Biochemist: The target is 6,7-dimethyl-8-ribityllumazine synthase from Saprospiraceae: MASKGYQTPDKVSANGLRIGIVHAQWNSEITSKLLEGARSTLEAAGGTVLPEHIIQVPGSFELPMGARILLGRDKFDAIICLGCLIKGDTEHDTYIAQSVAQGLTMLSLQSNTACLFGVITALNMEQAIARAGGDHGNKGSEAAQSAIQMALIKKEQPKAKPTIGFKSPLGD

The starting minibinder is: GKFSSAEEDKLLREFMEKNHKKRMKELDKFFEENEDSDDGEDEEEFQAKFQAFMMSMMEEFAREYEEFQRFLAQ

The two are predicted to dock like this:
Amino acid sequence: MASKGYQTPDKVSANGLRIGIVHAQWNSEITSKLLEGARSTLEAAGGTVLPEHIIQVPGSFELPMGARILLGRDKFDAIICLGCLIKGDTEHDTYIAQSVAQGLTMLSLQSNTACLFGVITALNMEQAIARAGGDHGNKGSEAAQSAIQMALIKKEQPKAKPTIGFKSPLGD
Amino acid sequence: GKFSSAEEDKLLREFMEKNHKKRMKELDKFFEENEDSDDGEDEEEFQAKFQAFMMSMMEEFAREYEEFQRFLAQ
């Protein structure tokens, strides 16, 4: 039996969206791959990321602070925050990851601008590589896809019909 | 303003690096003062305390960043 299934529409357009990116310097071998994944995803969707809308911060802990800096410079449709925490990098890596996620959520609500959590938390470098363009995809690409979706929801009214598991054949 | 774009970028990096060092020391101190091998029973209280600490650091950053912006604009 041929399983044709529905293909997900292959494009969510980023044309005209202003997307910011914050990326951590710590574990830059990994975070540079996350950055490239995010940029590639935005460009493939028809978007442009200006160099002045990309900032680097020392580590993942500063991702919410970097997002706040961008929000003070311009009006963004979404901000992608990219980091990597490998167990043992600090004595506090679990709490740092929690604080980053909470800080980005708070900032998103306060600014009405989605700040996407694109942080790898991994037990070791091999695991991190696998999620930064290896066998398990690219976390930066995933964060960029989410950023486009959140930006479009903010600009447009959401469709009424659910999309989980099914595709509506035609709108009303 | 008084600074070129390249000078502002450099000053921002220095501001963030100084802030990073300060925050890591504060974080280490927070855990030294509040984390103990016996604290399993107080996990909910510790999480609330950590959230308050995080909020305080974000408020301090906001004030320091405003001062930094005024410095750039002089």
């Amino acid at each position: 039996m041929a399983s044709k299934g529905y293909q997900t529409p292959d494009k969510v357009s980023a044309n005209g969206l202003r997307i910011g990116i914050v990326h951590a310097q710590w574990n830059s071998e990994i975070t540079s791959k996350l950055l490239e994944g995010a940029r590639s995803t935005l460009e493939a969707a028809g978007g442009t990321v200006l160099p002045e809308h990309i900032i680097q911060v020392p580590g993942s802990f500063e991702l919410p602070m970097g997002a706040r800096i961008l929000l003070g410079r311009d009006k963004f449709d979404a901000i992608i925050c990219l980091g990597c925490l490998i167990k043992g990098d600090t004595e506090h890596d679990t709490y740092i990851a929690q604080s980053v996620a909470q800080g980005l959520t708070m900032l998103s609500l306060q600014s009405n601008t989605a700040c996407l959590f694109g942080v790898i938390t991994a037990l070791n470098m091999e695991q991190a590589i696998a999620r930064a363009g290896g066998d398990h995809g690219n976390k930066g690409s995933e964060a960029a896809q989410s950023a486009i979706q959140m930006a479009l929801i903010k600009k447009e009214q959401p469709k009424a019909k659910p999309t989980i598991g099914f595709k509506s054949p035609l709108g009303d | 303003g008084k600074f070129s774009s390249a000078e502002e970028d450099k000053l921002l990096r220095e501001f963030m690096e100084k802030n990073h060092k300060k925050r890591m020391k504060e974080l280490d101190k927070f855990f030294e003062e509040n984390e103990d091998s016996d604290d399993g029973e107080d996990e909910e209280e510790f999480q609330a305390k950590f959230q308050a600490f995080m909020m305080s650091m974000m408020e301090e950053f906001a004030r320091e960043y405003e001062e930094f912006q005024r410095f750039l604009a002089q």

Structural biologist: All structures and binding outcomes here are computed predictions, with no measurements behind them.

Biochemist: How does the binder change H20N affect the thermodynamic favourability of binding?

Structural biologist: It is predicted to go down, so the starting design remains our reference. On the binder's first helix, H20 rests against target P58 and E62 and hydrogen bonds to E62. Asparagine does the same, so the contacts don't explain the loss.

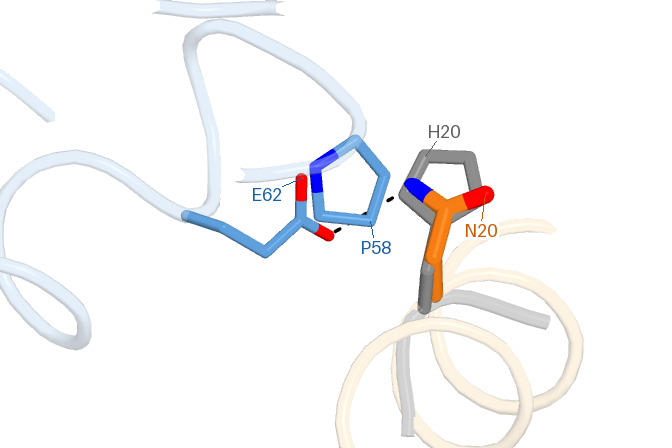
H20N beside target P58 and E62, with the old side chain gray, the new one orange and target residues blue. Each close-up shows one of several predicted models, with close polar atoms joined by dashes; a bond that most other predictions lack is treated as absent in the text.

Biochemist: If H20D+F50I+M58L were made, would binding suffer?

Structural biologist: Yes, predicted binding would suffer. D20 loses the hydrogen bond and puts a negative charge near target E62, which binder M16 also stops touching. On the second helix, I50 keeps target Y95 but loses S99, while L58 turns a glancing contact with target M65 into a fuller one and reaches R68. Charge repulsion is a plausible cost, but no change is isolated here.

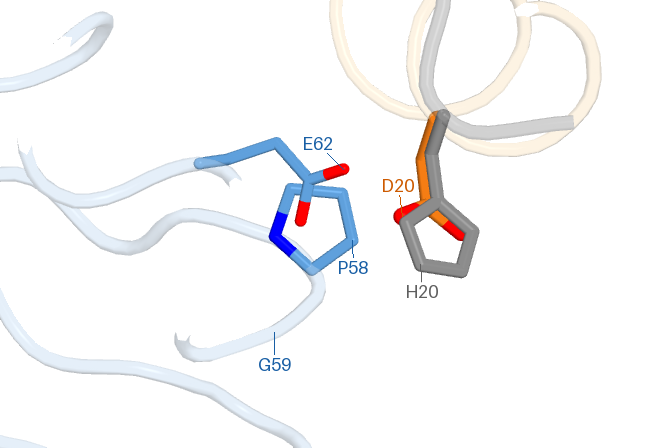
H20D with target P58, G59 and E62.

Biochemist: Is the Q47V candidate predicted to strengthen or weaken binding?

Structural biologist: Neither; predicted binding stays about the same, and we keep Q47. This second-helix glutamine only grazes target Y95 and Q98, and valine only grazes Y95, so little seems to be at stake.

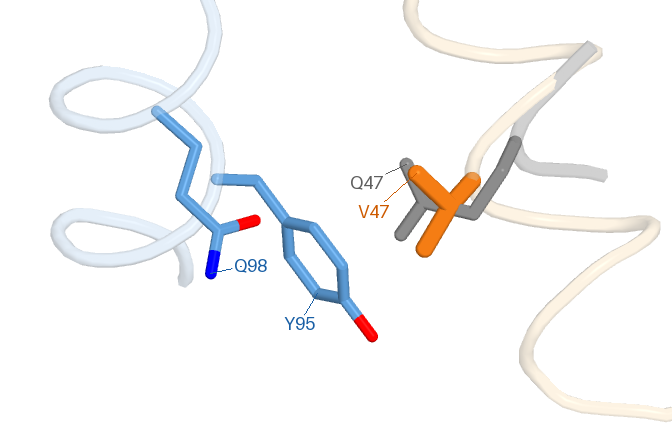
Q47V with target Y95 and Q98.

Biochemist: What does Y65Q do to the favourability of binding?

Structural biologist: It goes down in the prediction. Binder Y65, late in the second helix, lies against target I69. Glutamine still touches I69 and adds a hydrogen bond to target R68, but that bond may not repay the loss of a broad aromatic surface beside a hydrophobic residue.

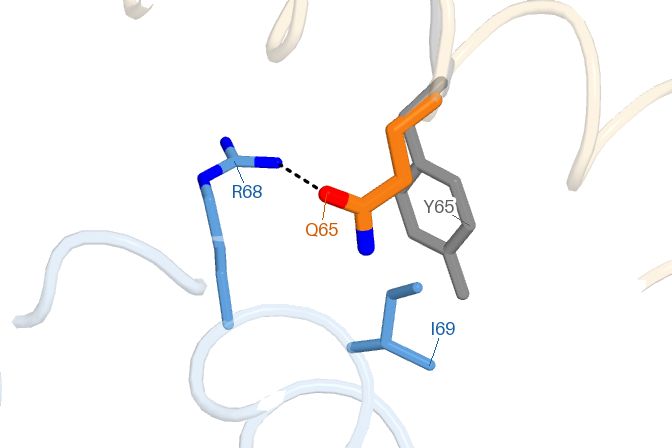
Y65Q with target R68 and I69.

Biochemist: Would binding suffer with M24W?

Structural biologist: Yes, it is expected to suffer. M24, on the binder's first helix, sits against target F61. Tryptophan meets target T90 and I96 instead, while binder A62 picks up target R68. Flexible methionine probably fits against the target's F61 ring in a way the bulky, rigid indole cannot.

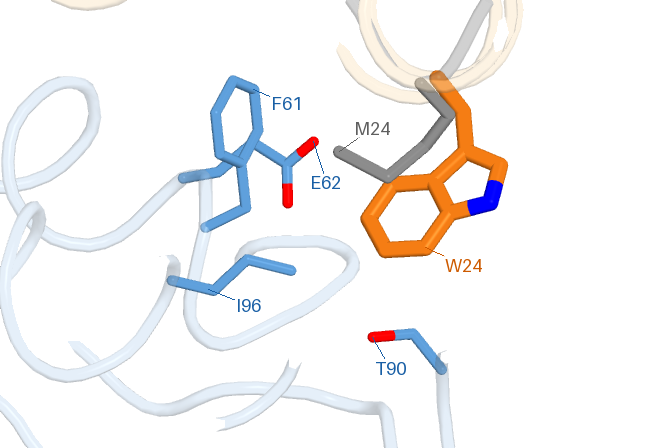
M24W with target F61, E62, T90 and I96.

Biochemist: Is H20G+L27S+F46I predicted to strengthen or weaken binding?

Structural biologist: To weaken it greatly. In the reference, binder H20 meets target P58 and E62, binder L27 meets target I96, and binder F46 meets target Y95. The candidate cannot be placed reliably on the target, so its contacts are unknown. All three side chains shrink, and glycine can destabilize a helix, but their shares of the loss can't be separated.

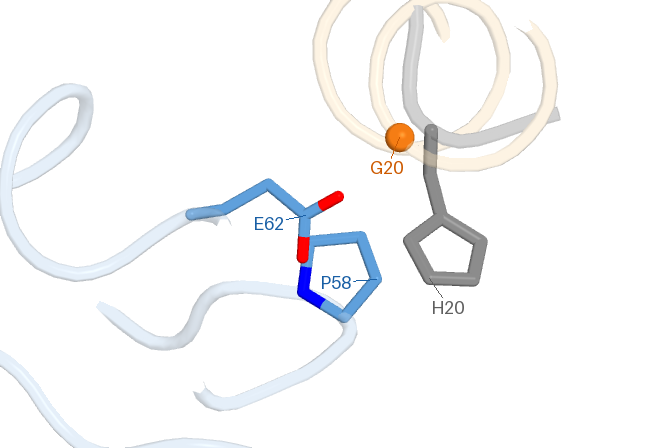
H20G with target P58 and E62, the candidate overlaid on the reference's pose.

Biochemist: How is the favourability of binding affected by F50A?

Structural biologist: It is predicted to rise sharply, and this candidate becomes the reference. Binder F50 touches target Y95 and S99, whereas alanine keeps only Y95. The gains appear further along the second helix, where binder M54, M55 and M58 now reach target I96, Q102 and F61, respectively. My inference is that the large ring props the helix away, and a methyl group lets the methionines settle in.

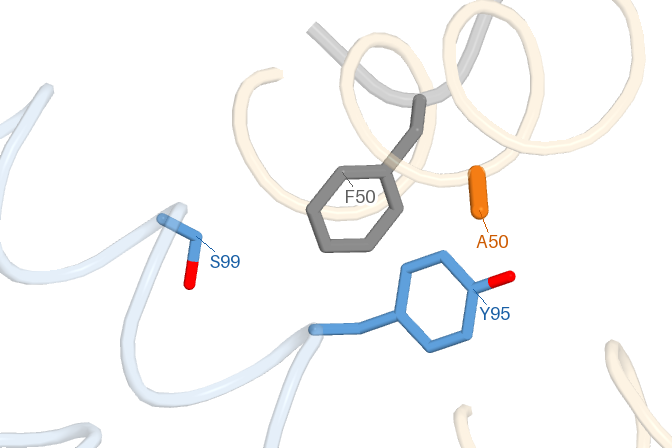
F50A with target Y95 and S99.

Biochemist: If L27Y+F31G+M58I were added, would binding suffer?

Structural biologist: Yes, predicted binding would suffer badly. Binder L27 and F31 both touch target H92, and reach I96 and Y95, respectively. Y27 trades H92 for target F61, and G31 makes no lasting contact. Binder M58 spans target F61, P64, S99 and V100, of which isoleucine keeps only P64. The binder shifts, bringing its own F61 to target I69, while its A50, M54 and M55 lose target Y95, I96 and Q102, respectively. The damage is too widespread to assign to one change.

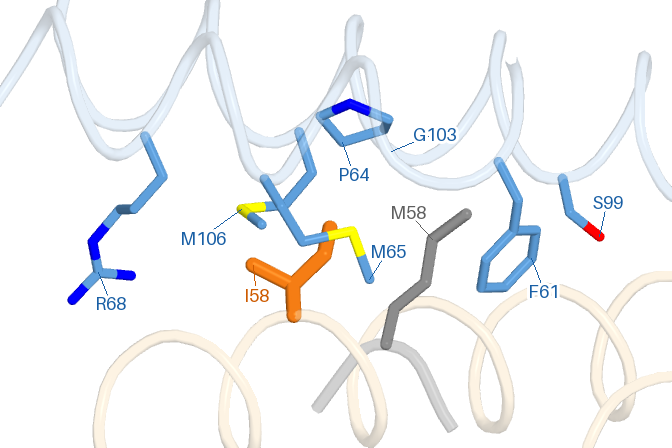
M58I with target F61, P64, M65, S99 and nearby residues.

Biochemist: Is Q47H expected to strengthen or weaken binding?

Structural biologist: Neither; predicted binding is about the same, so Q47 stays. In the current reference it lies against target Y95 and hydrogen bonds to Q98. Histidine both touches and hydrogen bonds to Y95. Binder M54 gains target Y95 while binder M55 loses target M106, which looks like an even exchange.

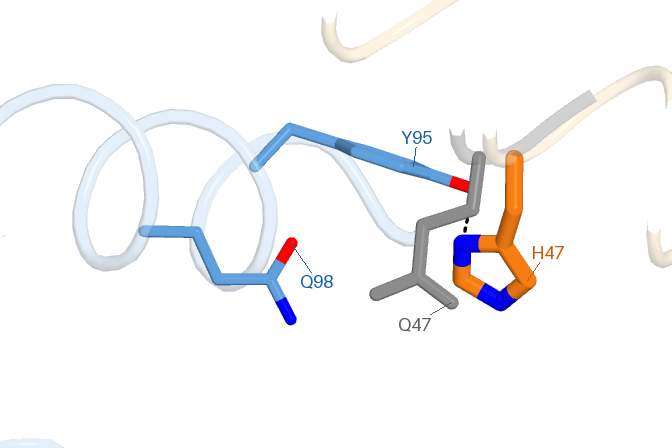
Q47H with target Y95 and Q98.

Biochemist: How does D9E+F61L+E66D affect the thermodynamics of binding?

Structural biologist: Computed favourability goes up, and all three changes enter the reference. Binder D9 skims target R73, while E9 has no steady partner. Replacing the binder's F61 with leucine keeps a hydrophobic contact with target M65 and drops the one with E62. D66 preserves the salt bridge to target R68, which binder A62 now touches too. The shorter acid might draw that arginine closer, but no single change can take the credit.

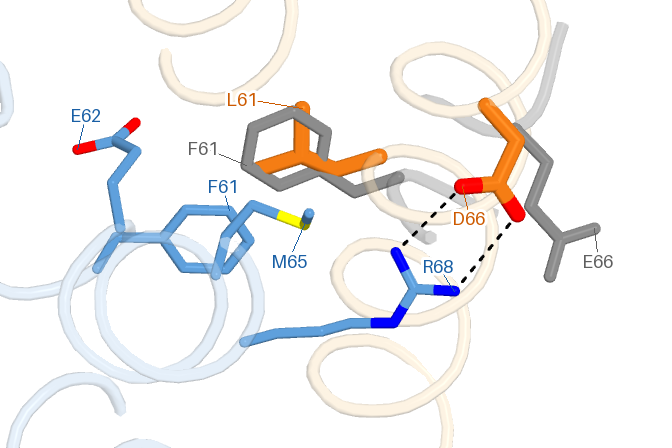
Binder F61L+E66D with target F61, E62, M65 and R68.

Biochemist: If A62G were made, would binding suffer?

Structural biologist: No, it is predicted to hold steady, and A62 stays. Alanine's contact with target R68 gives way to a hydrogen bond from the glycine backbone. Binder M16 gains target M65 and binder Q51 loses target Q102, so the effects may cancel.

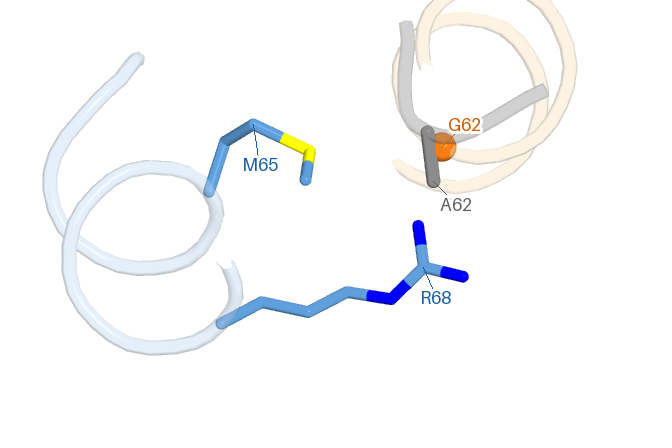
A62G with target M65 and R68.

Biochemist: Does the prediction have E59A strengthening or weakening binding?

Structural biologist: Neither; modelled binding is much the same, and the reference stands. Neither glutamate nor alanine at this second-helix position makes a lasting contact with the target. Binder Q51 gains target Q98, with no evident benefit.

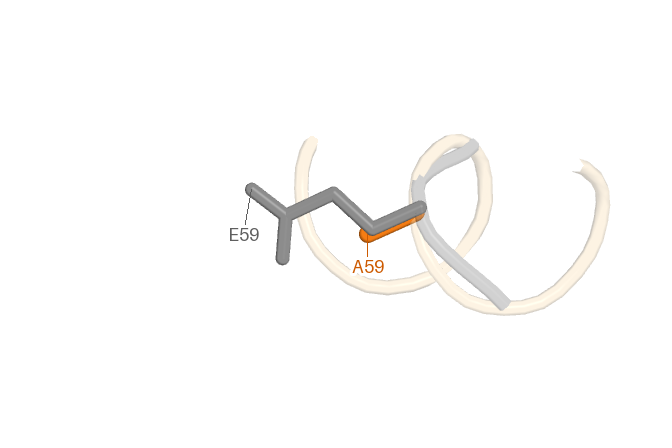
E59A, with no target residue near enough to draw.

Biochemist: What happens to the favourability of binding with M57L?

Structural biologist: It is essentially unaffected in the prediction, so we keep M57. Both side chains lean on target F61, although binder Q51 loses target Q102 in the candidate. A hydrophobic residue of similar size seems to serve equally well here.

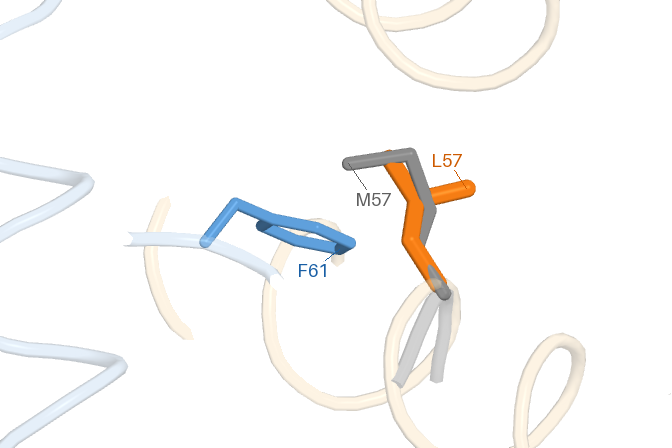
M57L with target F61.

Biochemist: Would L12V+L27D+A50R make binding suffer?

Structural biologist: Yes, severely, according to the prediction. V12 loses leucine's faint contact with target R73, and D27 gives up target H92 and I96. R50 still touches target Y95, but binder M55 loses target S99. A short acid is a poor substitute for a hydrophobic side chain, and renewed bulk at binder position 50 may prop the helix away again, though neither effect is isolated.

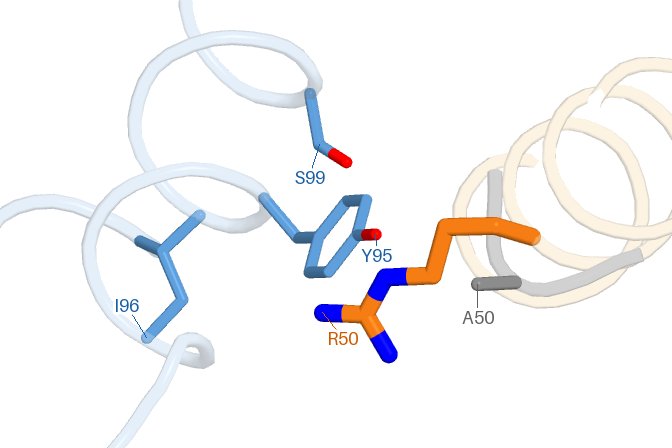
A50R with target Y95, I96 and S99.

Biochemist: Is M24W+F31H+D66W predicted to strengthen or weaken binding?

Structural biologist: To weaken it by a wide margin. No trustworthy bound arrangement emerges, so I can only describe what is replaced: binder M24 against target F61, binder F31 against target H92 and Y95, and binder D66's salt bridge to target R68, which tryptophan cannot form. M24W alone is unfavourable in the starting design and may contribute here.

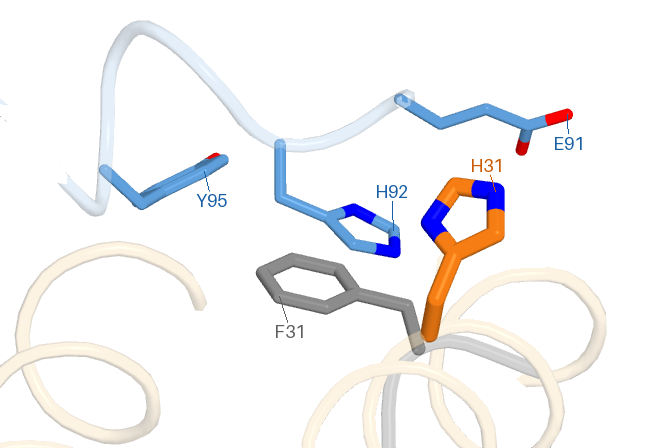
F31H with target E91, H92 and Y95, the candidate overlaid on the reference's pose.

Biochemist: How is the favourability of binding affected by H20F+M57K+Y65W?

Structural biologist: It is predicted to fall steeply. F20 keeps target P58 and reaches W26, but loses E62 and its hydrogen bond. K57 stays against target F61, bringing a charge to a hydrophobic patch, and W65 keeps tyrosine's partners, target M65 and I69. Binder M54 gains target Y95, but binder M24, L27 and Q51 lose target F61, I96 and Q102, respectively. The missing bond and the new charge are both plausible causes.

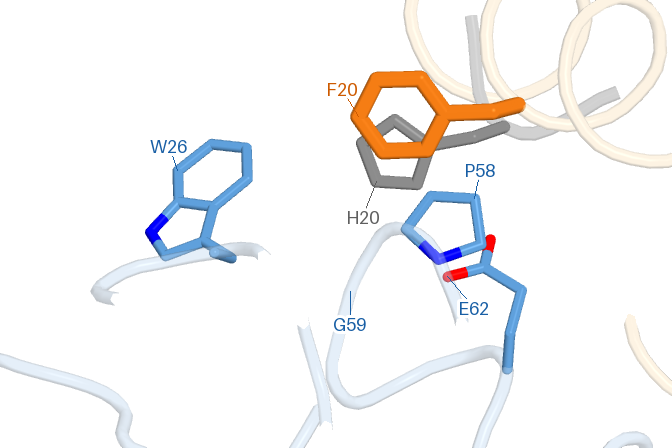
H20F with target W26, P58, G59 and E62.

Biochemist: Which design comes out best overall?

Structural biologist: The one carrying D9E+F50A+F61L+E66D. It is predicted to bind far better than the start, with a confidently modelled interface. Its sequence is: GKFSSAEEEKLLREFMEKNHKKRMKELDKFFEENEDSDDGEDEEEFQAKAQAFMMSMMEELAREYDEFQRFLAQ

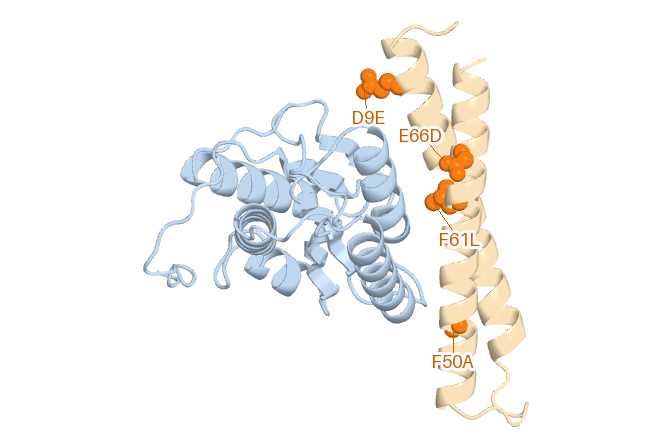
The whole final complex, with the target pale blue, the binder pale orange and the side chains of D9E+F50A+F61L+E66D as orange spheres.

Biochemist: What does this target want from a binder?

Structural biologist: The predictions favour a close-fitting hydrophobic face on two helices. Binder M24, M54, M57 and M58 gather around target F61, joined by binder R23, and leucine is tolerated at 57. Binder L27 and F31 cover target H92, Y95 and I96, while binder L61 and Y65 cover target M65 and I69. Binder M16 extends the interface to target V57 and P58, and binder Q51 and M55 extend it to target Q102. The clearest gain comes from a small side chain, alanine, at binder position 50.

For polar contacts, they favour histidine at binder position 20, hydrogen bonded to target E62, and the best design keeps an acid at 66 paired with target R68. Binder positions 47, 59 and 62 tolerate the changes tried. The predictions argue against bulk at 50, tryptophan at 24, asparagine at 20 and glutamine at 65. Less certainly, because those changes come in combinations, they also argue against an acid beside target E62, charges at binder positions 27 and 57, and stripping the side chain from binder position 31.